# A nanobody against a Kriegella response regulator receiver domain

The target, from a Kriegella response regulator receiver domain-containing protein: MKKVETVYIIDDDEIAIFCIKKSLKQIAFCDNLIIFNDGITALDHFVKLAKNNIKSSSIIFLDINMPEMSGWHFLEELKNISGNEAGKDGIYVMSSSLDVADIEKVHNNSLATKFLPKPVTSALLLDIF

The starting nanobody (VHH): QVQLVESGGGSVQAGGSLRLSCAASGSISNIFVMGWYRQAPGKQRELVAAIFSSGSIYYADFVKGRFTISRDNAKNTVYLQMNSLKPEDTAVYYCKALKAGKRKGSDAEDYWGQGTQVTVSS

Backbone model:
Amino acid sequence: MKKVETVYIIDDDEIAIFCIKKSLKQIAFCDNLIIFNDGITALDHFVKLAKNNIKSSSIIFLDINMPEMSGWHFLEELKNISGNEAGKDGIYVMSSSLDVADIEKVHNNSLATKFLPKPVTSALLLDIF
Amino acid sequence: QVQLVESGGGSVQAGGSLRLSCAASGSISNIFVMGWYRQAPGKQRELVAAIFSSGSIYYADFVKGRFTISRDNAKNTVYLQMNSLKPEDTAVYYCKALKAGKRKGSDAEDYWGQGTQVTVSS
Repeated sequence: MKKVETVYIIDDDEIAIFCIKKSLKQIAFCDNLIIFNDGITALDHFVKLAKNNIKSSSIIFLDINMPEMSGWHFLEELKNISGNEAGKDGIYVMSSSLDVADIEKVHNNSLATKFLPKPVTSALLLDIF
Repeated sequence: QVQLVESGGGSVQAGGSLRLSCAASGSISNIFVMGWYRQAPGKQRELVAAIFSSGSIYYADFVKGRFTISRDNAKNTVYLQMNSLKPEDTAVYYCKALKAGKRKGSDAEDYWGQGTQVTVSS
């Protein structure tokens, strides 16, 4: 398994965040873990990175159902900022439901890599990575 | 609802300047980003500059220091000062505002102005 430099978790659910953090730690997945509890603050961060032309490997774990700005709207805005620079090693869209429409929408999204059902376990991560 | 009223477009010779204004009115309390997009004939609409309520500012690479975005919070107005204009800057310029949703399950909303024509002649 290749170690990723930076992982972003964008999720308002503290329990979901705890589960992902534990799973990533169990398999030593990344050097840096950065957490945003909403899409607005995350978008602000990626604007700052694009302004500074920061090129680094990163993966994003993105929840769909968040207050103030959905994961879908976040992806739309991210696409406008720097093309596909943020999350260039993958954007993994997470949901607690196995809604077929959401799975298909992830499949058809130009920025999204794969749909992940919650909880995101170390077993799931090892199966994918 | 949010209304965006743009002004300041027009025609100018290459090397000239224009200042665009976008005044927001209506239910504006949860607007967290305002910015400018442009669309030239036959091209996709592209982001030019944006300013976040946090004060963070984004400029597209093609701006190259020629444009400055600013905000007057008292007037809920965003400005785009465009200097050293080039013929390739010719486009319709649109103001956009992003309004935060109020709760989980309620998404952010996009609001667009009607657009203002900027024409730069050589």

The site comprised two helical stretches of the target, around D44 and E77, and the loop from N65 to S70, with D12 nearby. The nanobody's CDR2 lay mainly against the first stretch, CDR3 covered the loop and much of the second, and CDR1 reached target I40 and M69. Residues are numbered sequentially along each chain, without an antibody numbering scheme.

All structures and binding changes here were computed by a structure prediction model, not measured. Each variant was made from, and compared with, the current lead, initially the starting nanobody.

## The helical face from H73 to I81

The first variant, L98F, replaced a CDR3 leucine that rested against target H73 and E77. It was predicted to bind far worse, and the model could not place it reliably on the target. A rigid aromatic ring may have been too bulky for this spot.

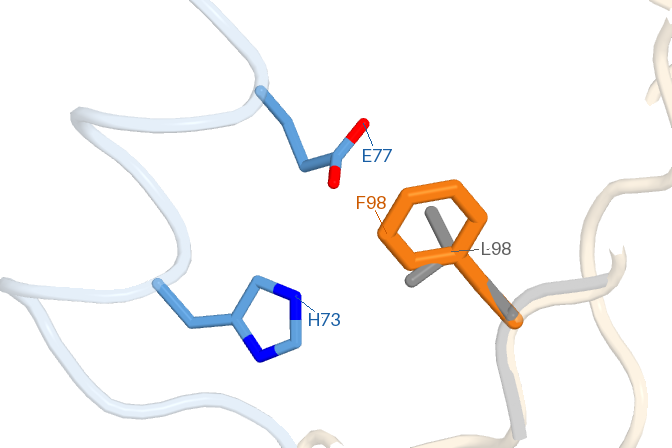
L98F laid onto the earlier pose near target H73 and E77, with the old side chain gray, the new one orange and target residues blue. Throughout, dashed lines are the polar contacts of just the one model drawn; the description keeps to bonds found in a majority of the models.

Y58F removed the hydroxyl from a CDR2 tyrosine that touched target I81. Predicted affinity was higher, and this variant became the current lead. The phenylalanine kept the I81 contact, suggesting that the ring did the useful work and that this greasy surface suited a wholly nonpolar partner.

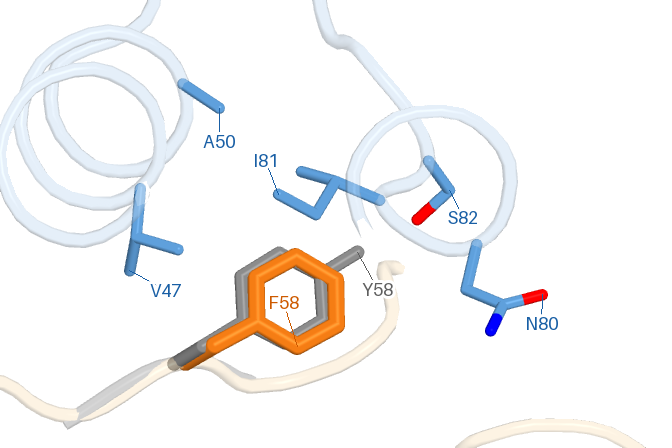
Y58F near target V47, A50, N80, I81 and S82.

L98A shortened the leucine lying against target H73 and E77. The mutation was predicted to impair binding severely and left no dependable model of the complex. Since both a larger and a smaller residue had fared badly, leucine probably supplied the size and shape needed here.

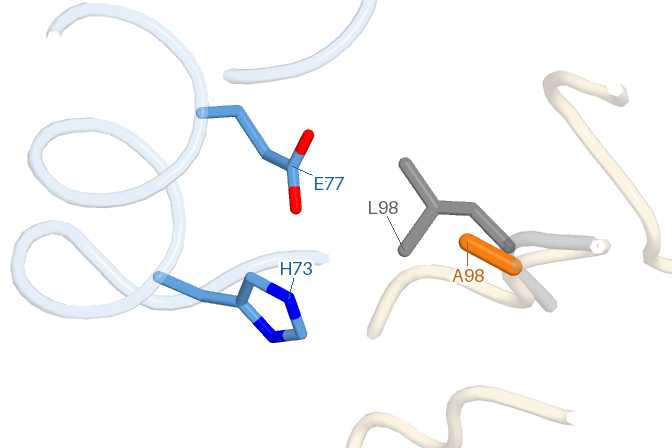
L98A laid onto the earlier pose beside target H73 and E77.

D110E lengthened a CDR3 acid that hydrogen-bonded to target H73 and sat near the like-charged target E77. This variant was predicted to bind better and took over as the current lead. E110 kept the hydrogen bond and also lay against H73, although target E76 and E77 were both close. The extra methylene may have improved the fit to the histidine.

Contacts along CDR3 shifted too. Binder K104 now touched target M66, and the backbone of binder G105 hydrogen-bonded to target N65 and M66. Binder D107 loosened its contact with target S70, and binder A108 lost a backbone bond to target E68, so the gain may not have been purely local.

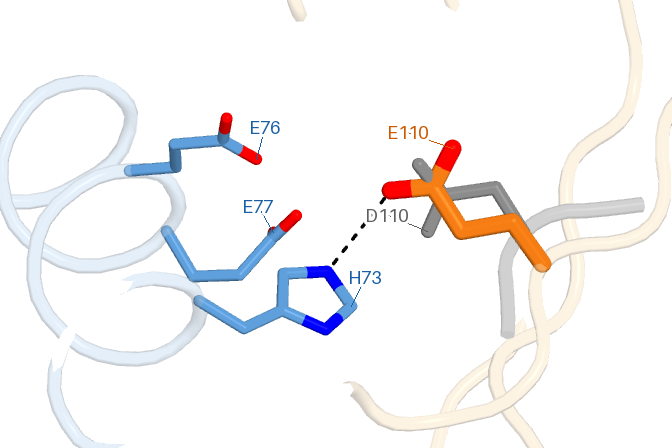
D110E with target H73, E76 and E77.

## The D44 helix and the M69 patch

F52Y added a hydroxyl to the CDR2 ring that covered target L43, D44 and V47. Predicted affinity was essentially unchanged, and the mutation was not kept. Tyrosine retained L43 and V47 but no longer touched D44, which suggested that the two hydrophobic contacts mattered more.

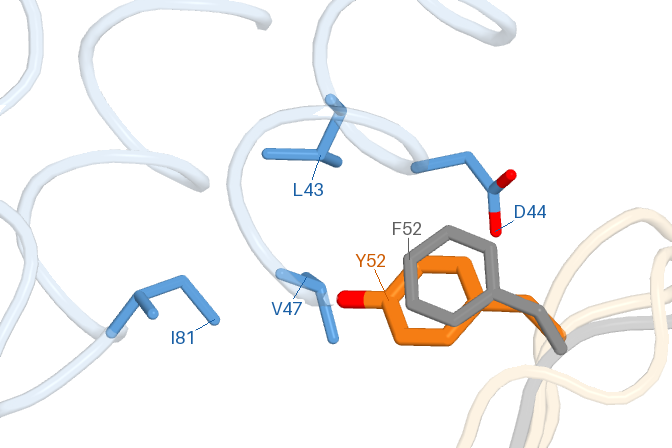
F52Y among target L43, D44, V47 and I81.

S29D/F32Y changed two CDR1 residues: S29 had no lasting contact with the target, whereas F32 sat on target I40 and M69. The pair was predicted to bind much worse. D29 also stayed clear of the target, and Y32 kept I40 but lost M69. That loss was a plausible cause, though this variant could not separate the two mutations.

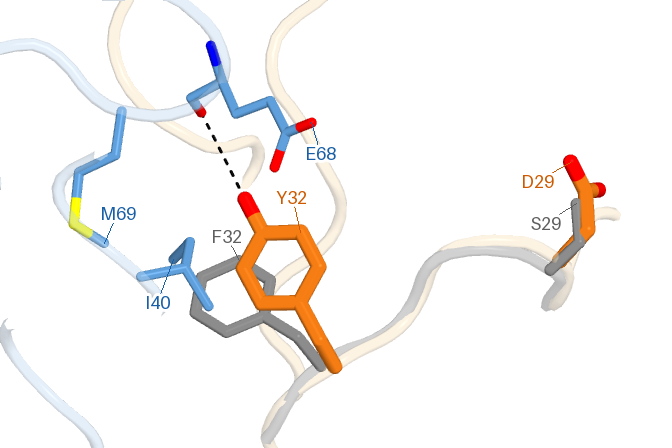
S29D/F32Y, with target I40, E68 and M69.

A108V enlarged a CDR3 alanine that touched target M69 and hydrogen-bonded through its backbone to target H73. Predicted affinity was far lower, and no reliable binding pose emerged. Valine branches right beside the backbone and may have crowded this close approach.

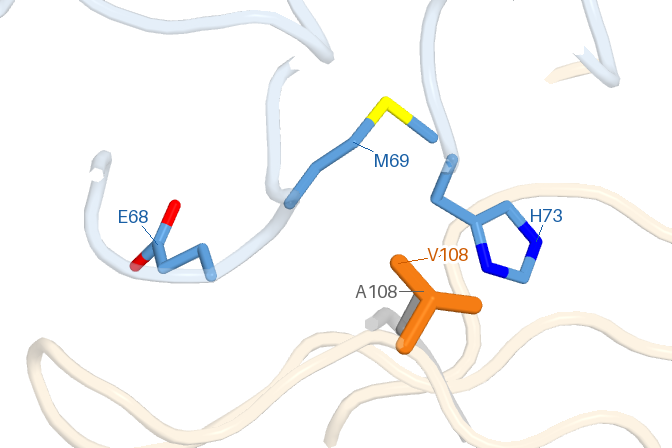
A108V beside target E68, M69 and H73.

S56D put a negative charge on a CDR2 serine that hydrogen-bonded to target D44 and touched target K48. It was predicted to impair binding greatly. D56 formed a salt bridge with K48, but lost the hydrogen bond and lay directly against D44. In this arrangement, repulsion between the two acids probably outweighed the new ion pair.

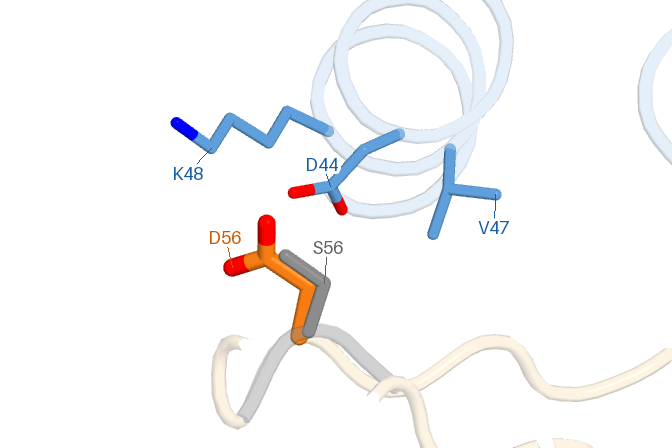
S56D near target D44, V47 and K48.

F32Y was next made alone, on the ring contacting target I40 and M69. The variant was predicted to bind far worse, so this mutation could do the damage without S29D. Y32 kept I40 and gained contact with target E68, including a hydrogen bond, but again lost M69. The polar bond apparently did not make up for leaving the methionine.

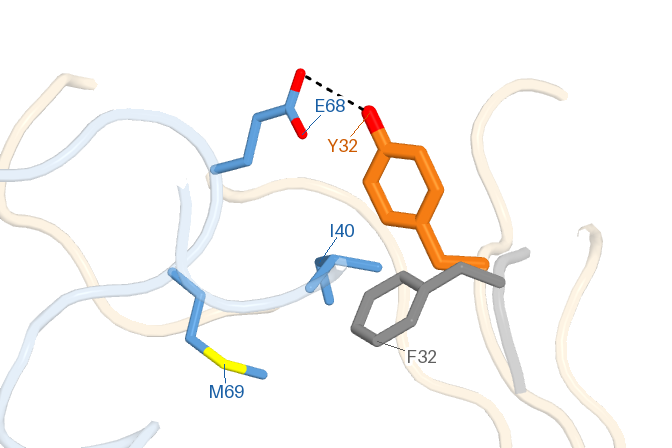
F32Y with target I40, E68 and M69.

F52L exchanged the ring over target L43, D44 and V47 for a smaller aliphatic side chain. Predicted affinity was lower. Leucine still touched D44 and V47 but missed L43, which both aromatic residues had reached, so a ring was probably needed to span the patch.

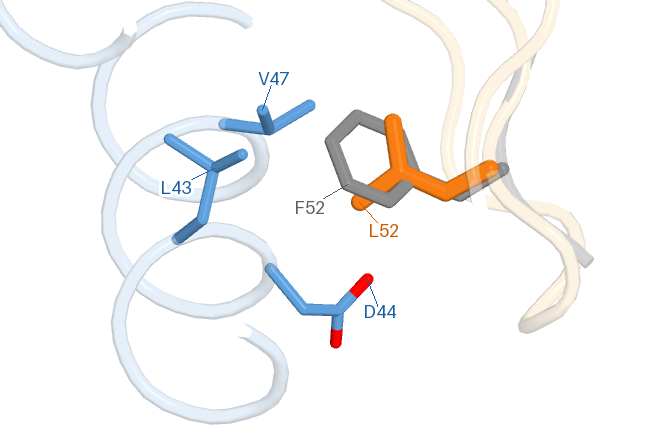
F52L beside target L43, D44 and V47.

F52Y/S56D combined two CDR2 mutations, at the ring on target L43, D44 and V47 and the serine contacting target D44 and K48. Together they were predicted to improve binding, and the double mutant became the current lead. Y52 held L43 and V47, while D56 now lay against target K51 and formed a salt bridge with it, clear of D44. Binder S53 took over the hydrogen bond to D44 from binder S54, which remained in contact with that residue.

Singly, one mutation had been neutral and the other very harmful, so the gain belonged to the combination. The tyrosine may have favored a loop position in which the aspartate could reach a lysine without meeting another acid.

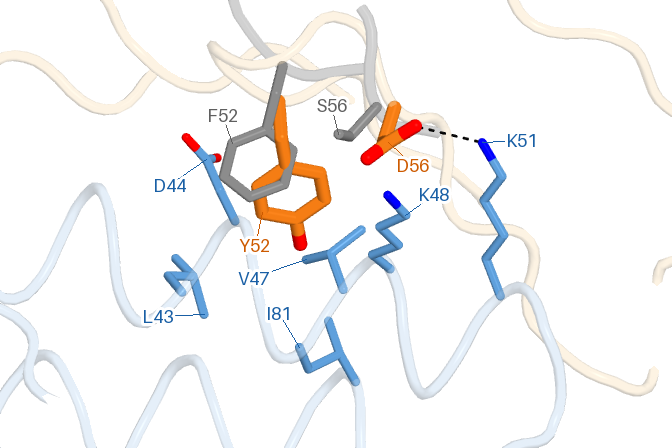
F52Y/S56D with target L43, D44, V47, K48, K51 and I81.

## The E68–M69 loop and the I81 edge

F32Y was then made in this new background, where the phenylalanine still rested on target I40 and M69. Once more predicted affinity was much lower, and this time the model found no convincing placement. The altered CDR2 apparently had not made a hydroxyl at this nonpolar patch any more acceptable.

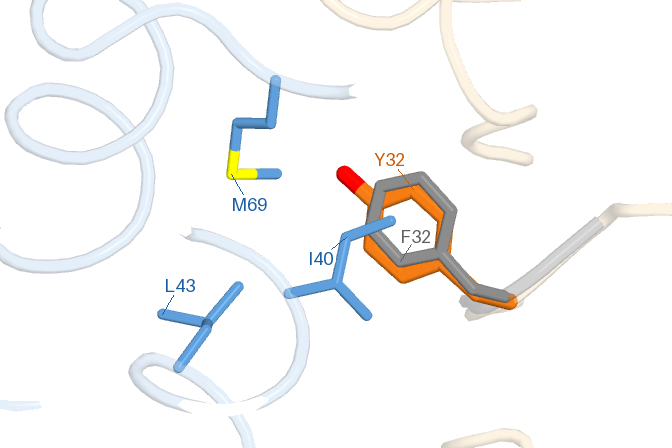
F32Y near target I40, L43 and M69.

F32Y/A108V changed two binder residues that touched target M69, the first also contacting target I40 and the second bonding through its backbone to target H73. This variant was predicted to bind far worse and had no trustworthy pose. Each mutation had been harmful alone, and unlike the CDR2 pair they showed no sign of compensation.

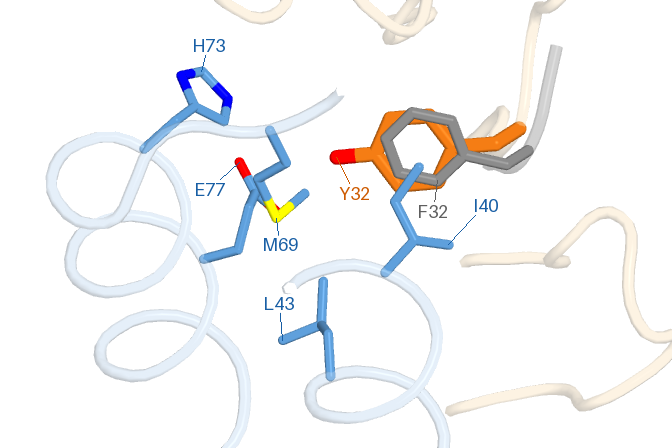
The F32Y mutation of F32Y/A108V, with target I40, L43, M69, H73 and E77.

G101Q added a side chain to a CDR3 glycine that made a backbone-to-backbone hydrogen bond with target E68. The mutation was predicted to impair binding sharply. That bond survived, but elsewhere binder S53 lost its bond to target D44, binder D56 fitted less closely against target K51, and binder A108 left target M69. Glycine may have allowed a loop shape that glutamine strained, shifting the wider interface.

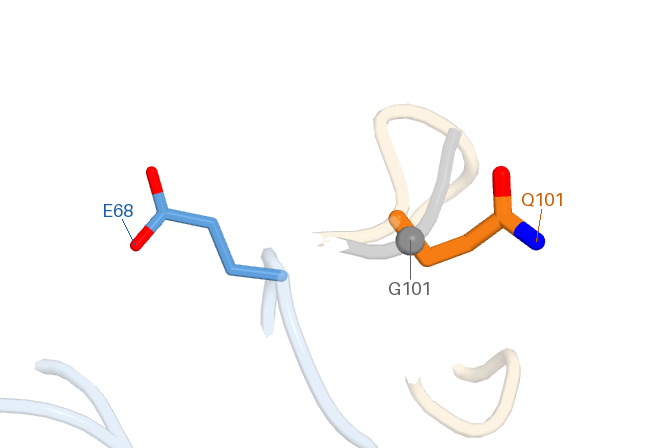
G101Q beside target E68.

F58Y restored the original tyrosine where the phenylalanine now touched target A50 and I81. Predicted affinity was far lower. Y58 kept I81 and hydrogen-bonded to both the backbone and side chain of target S82, but lost A50, and binder D56 again sat less snugly on target K51. As at position 32, new polar bonds seemed a poor exchange for nonpolar contact.

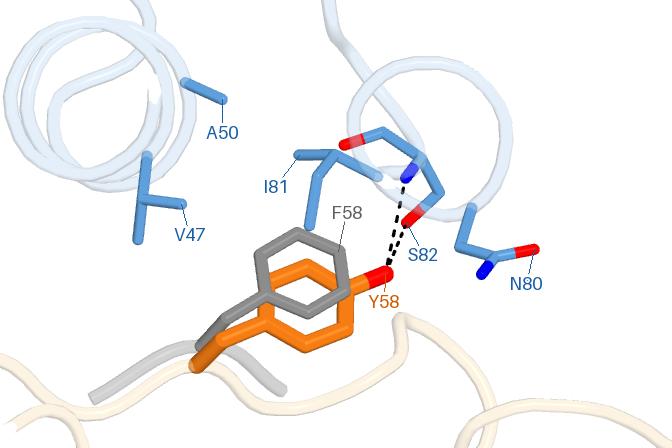
F58Y near target V47, A50, N80, I81 and S82.

A108V was also tested alone in the current lead, at the alanine touching target M69 and backbone-bonded to target H73. It was again predicted to bind much worse. Valine touched both residues, but the backbone bond was gone. Binder D56 gained contact with target K48 and binder D107 drew closer to target S70, whereas binder Y52 left target L43 and binder S53 and S54 lost their contacts with target D44. The added bulk probably displaced the nanobody enough to disturb CDR2.

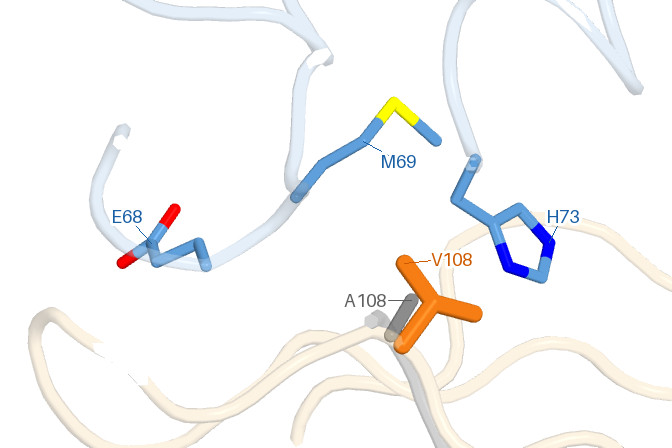
A108V with target E68, M69 and H73.

A100T/S106G altered two CDR3 residues: A100 lay against target E68, and S106 shared a backbone hydrogen bond with target S70. The pair was predicted to impair binding heavily. T100 contacted target I40 instead, while G106 lost the S70 bond and only grazed E68. Binder F32 gained target L43 and binder D107 gained contacts with S70, but CDR2 lost its hold on L43 and D44. The pose seemed to have shifted, and neither mutation could be blamed individually.

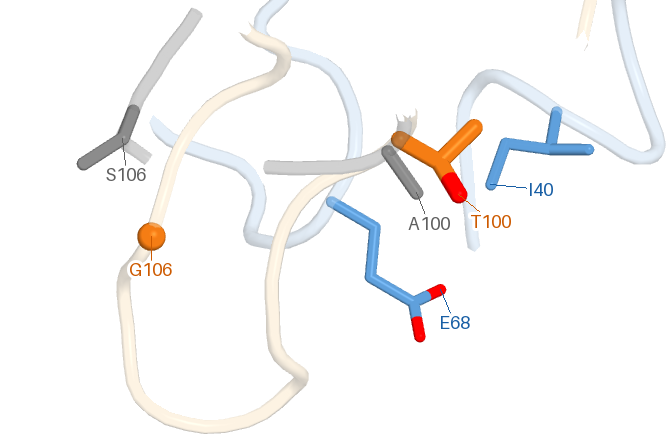
A100T/S106G near target I40 and E68, with the old binder laid onto the new pose.

## What the target wants from a binder

The best design carried F52Y, S56D, Y58F and D110E. It had a confidently modelled interface and was predicted to bind far better than the starting nanobody.

Its sequence: QVQLVESGGGSVQAGGSLRLSCAASGSISNIFVMGWYRQAPGKQRELVAAIYSSGDIFYADFVKGRFTISRDNAKNTVYLQMNSLKPEDTAVYYCKALKAGKRKGSDAEEYWGQGTQVTVSS

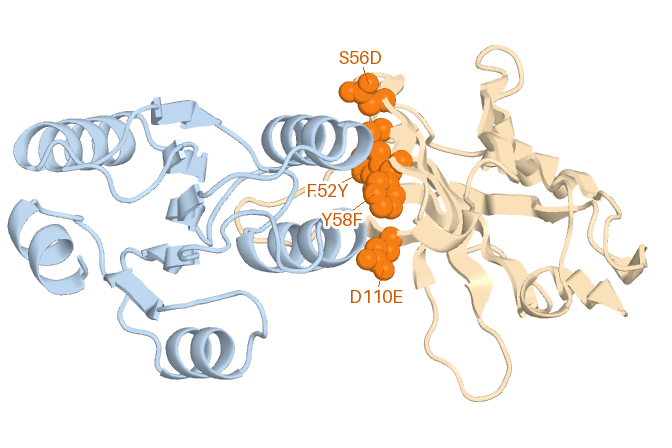
The whole final complex, with the target pale blue, the binder pale orange and side chains that differ from the start as orange spheres.

The predictions favored closely fitted hydrophobic contacts: binder F32 on target I40 and M69, F58 on target A50 and I81, L98 against target E77, and an aromatic ring at position 52 across target L43 and V47. Among charged residues, they favored binder E110 against target H73, and D56 paired with target K51, the latter only alongside Y52.

Along the target's loop, they favored a CDR3 that kept the small residues G101 and A108, with backbone bonds to target N65, M66, E68, S70 and H73. Salt bridges from binder K96 to target E77 and binder K104 to target D12, and framework contacts from Y37 and L47 to target N80, also featured in the best design but were never tested by mutation.

The predictions disfavored tyrosine at binder positions 32 and 58, a larger or smaller residue at 98, leucine at 52, added bulk at 101 or 108, the A100T/S106G pair, and an acid at 56 lying against target D44. An extra hydrogen bond or salt bridge was no guarantee of higher predicted affinity when it cost an existing contact.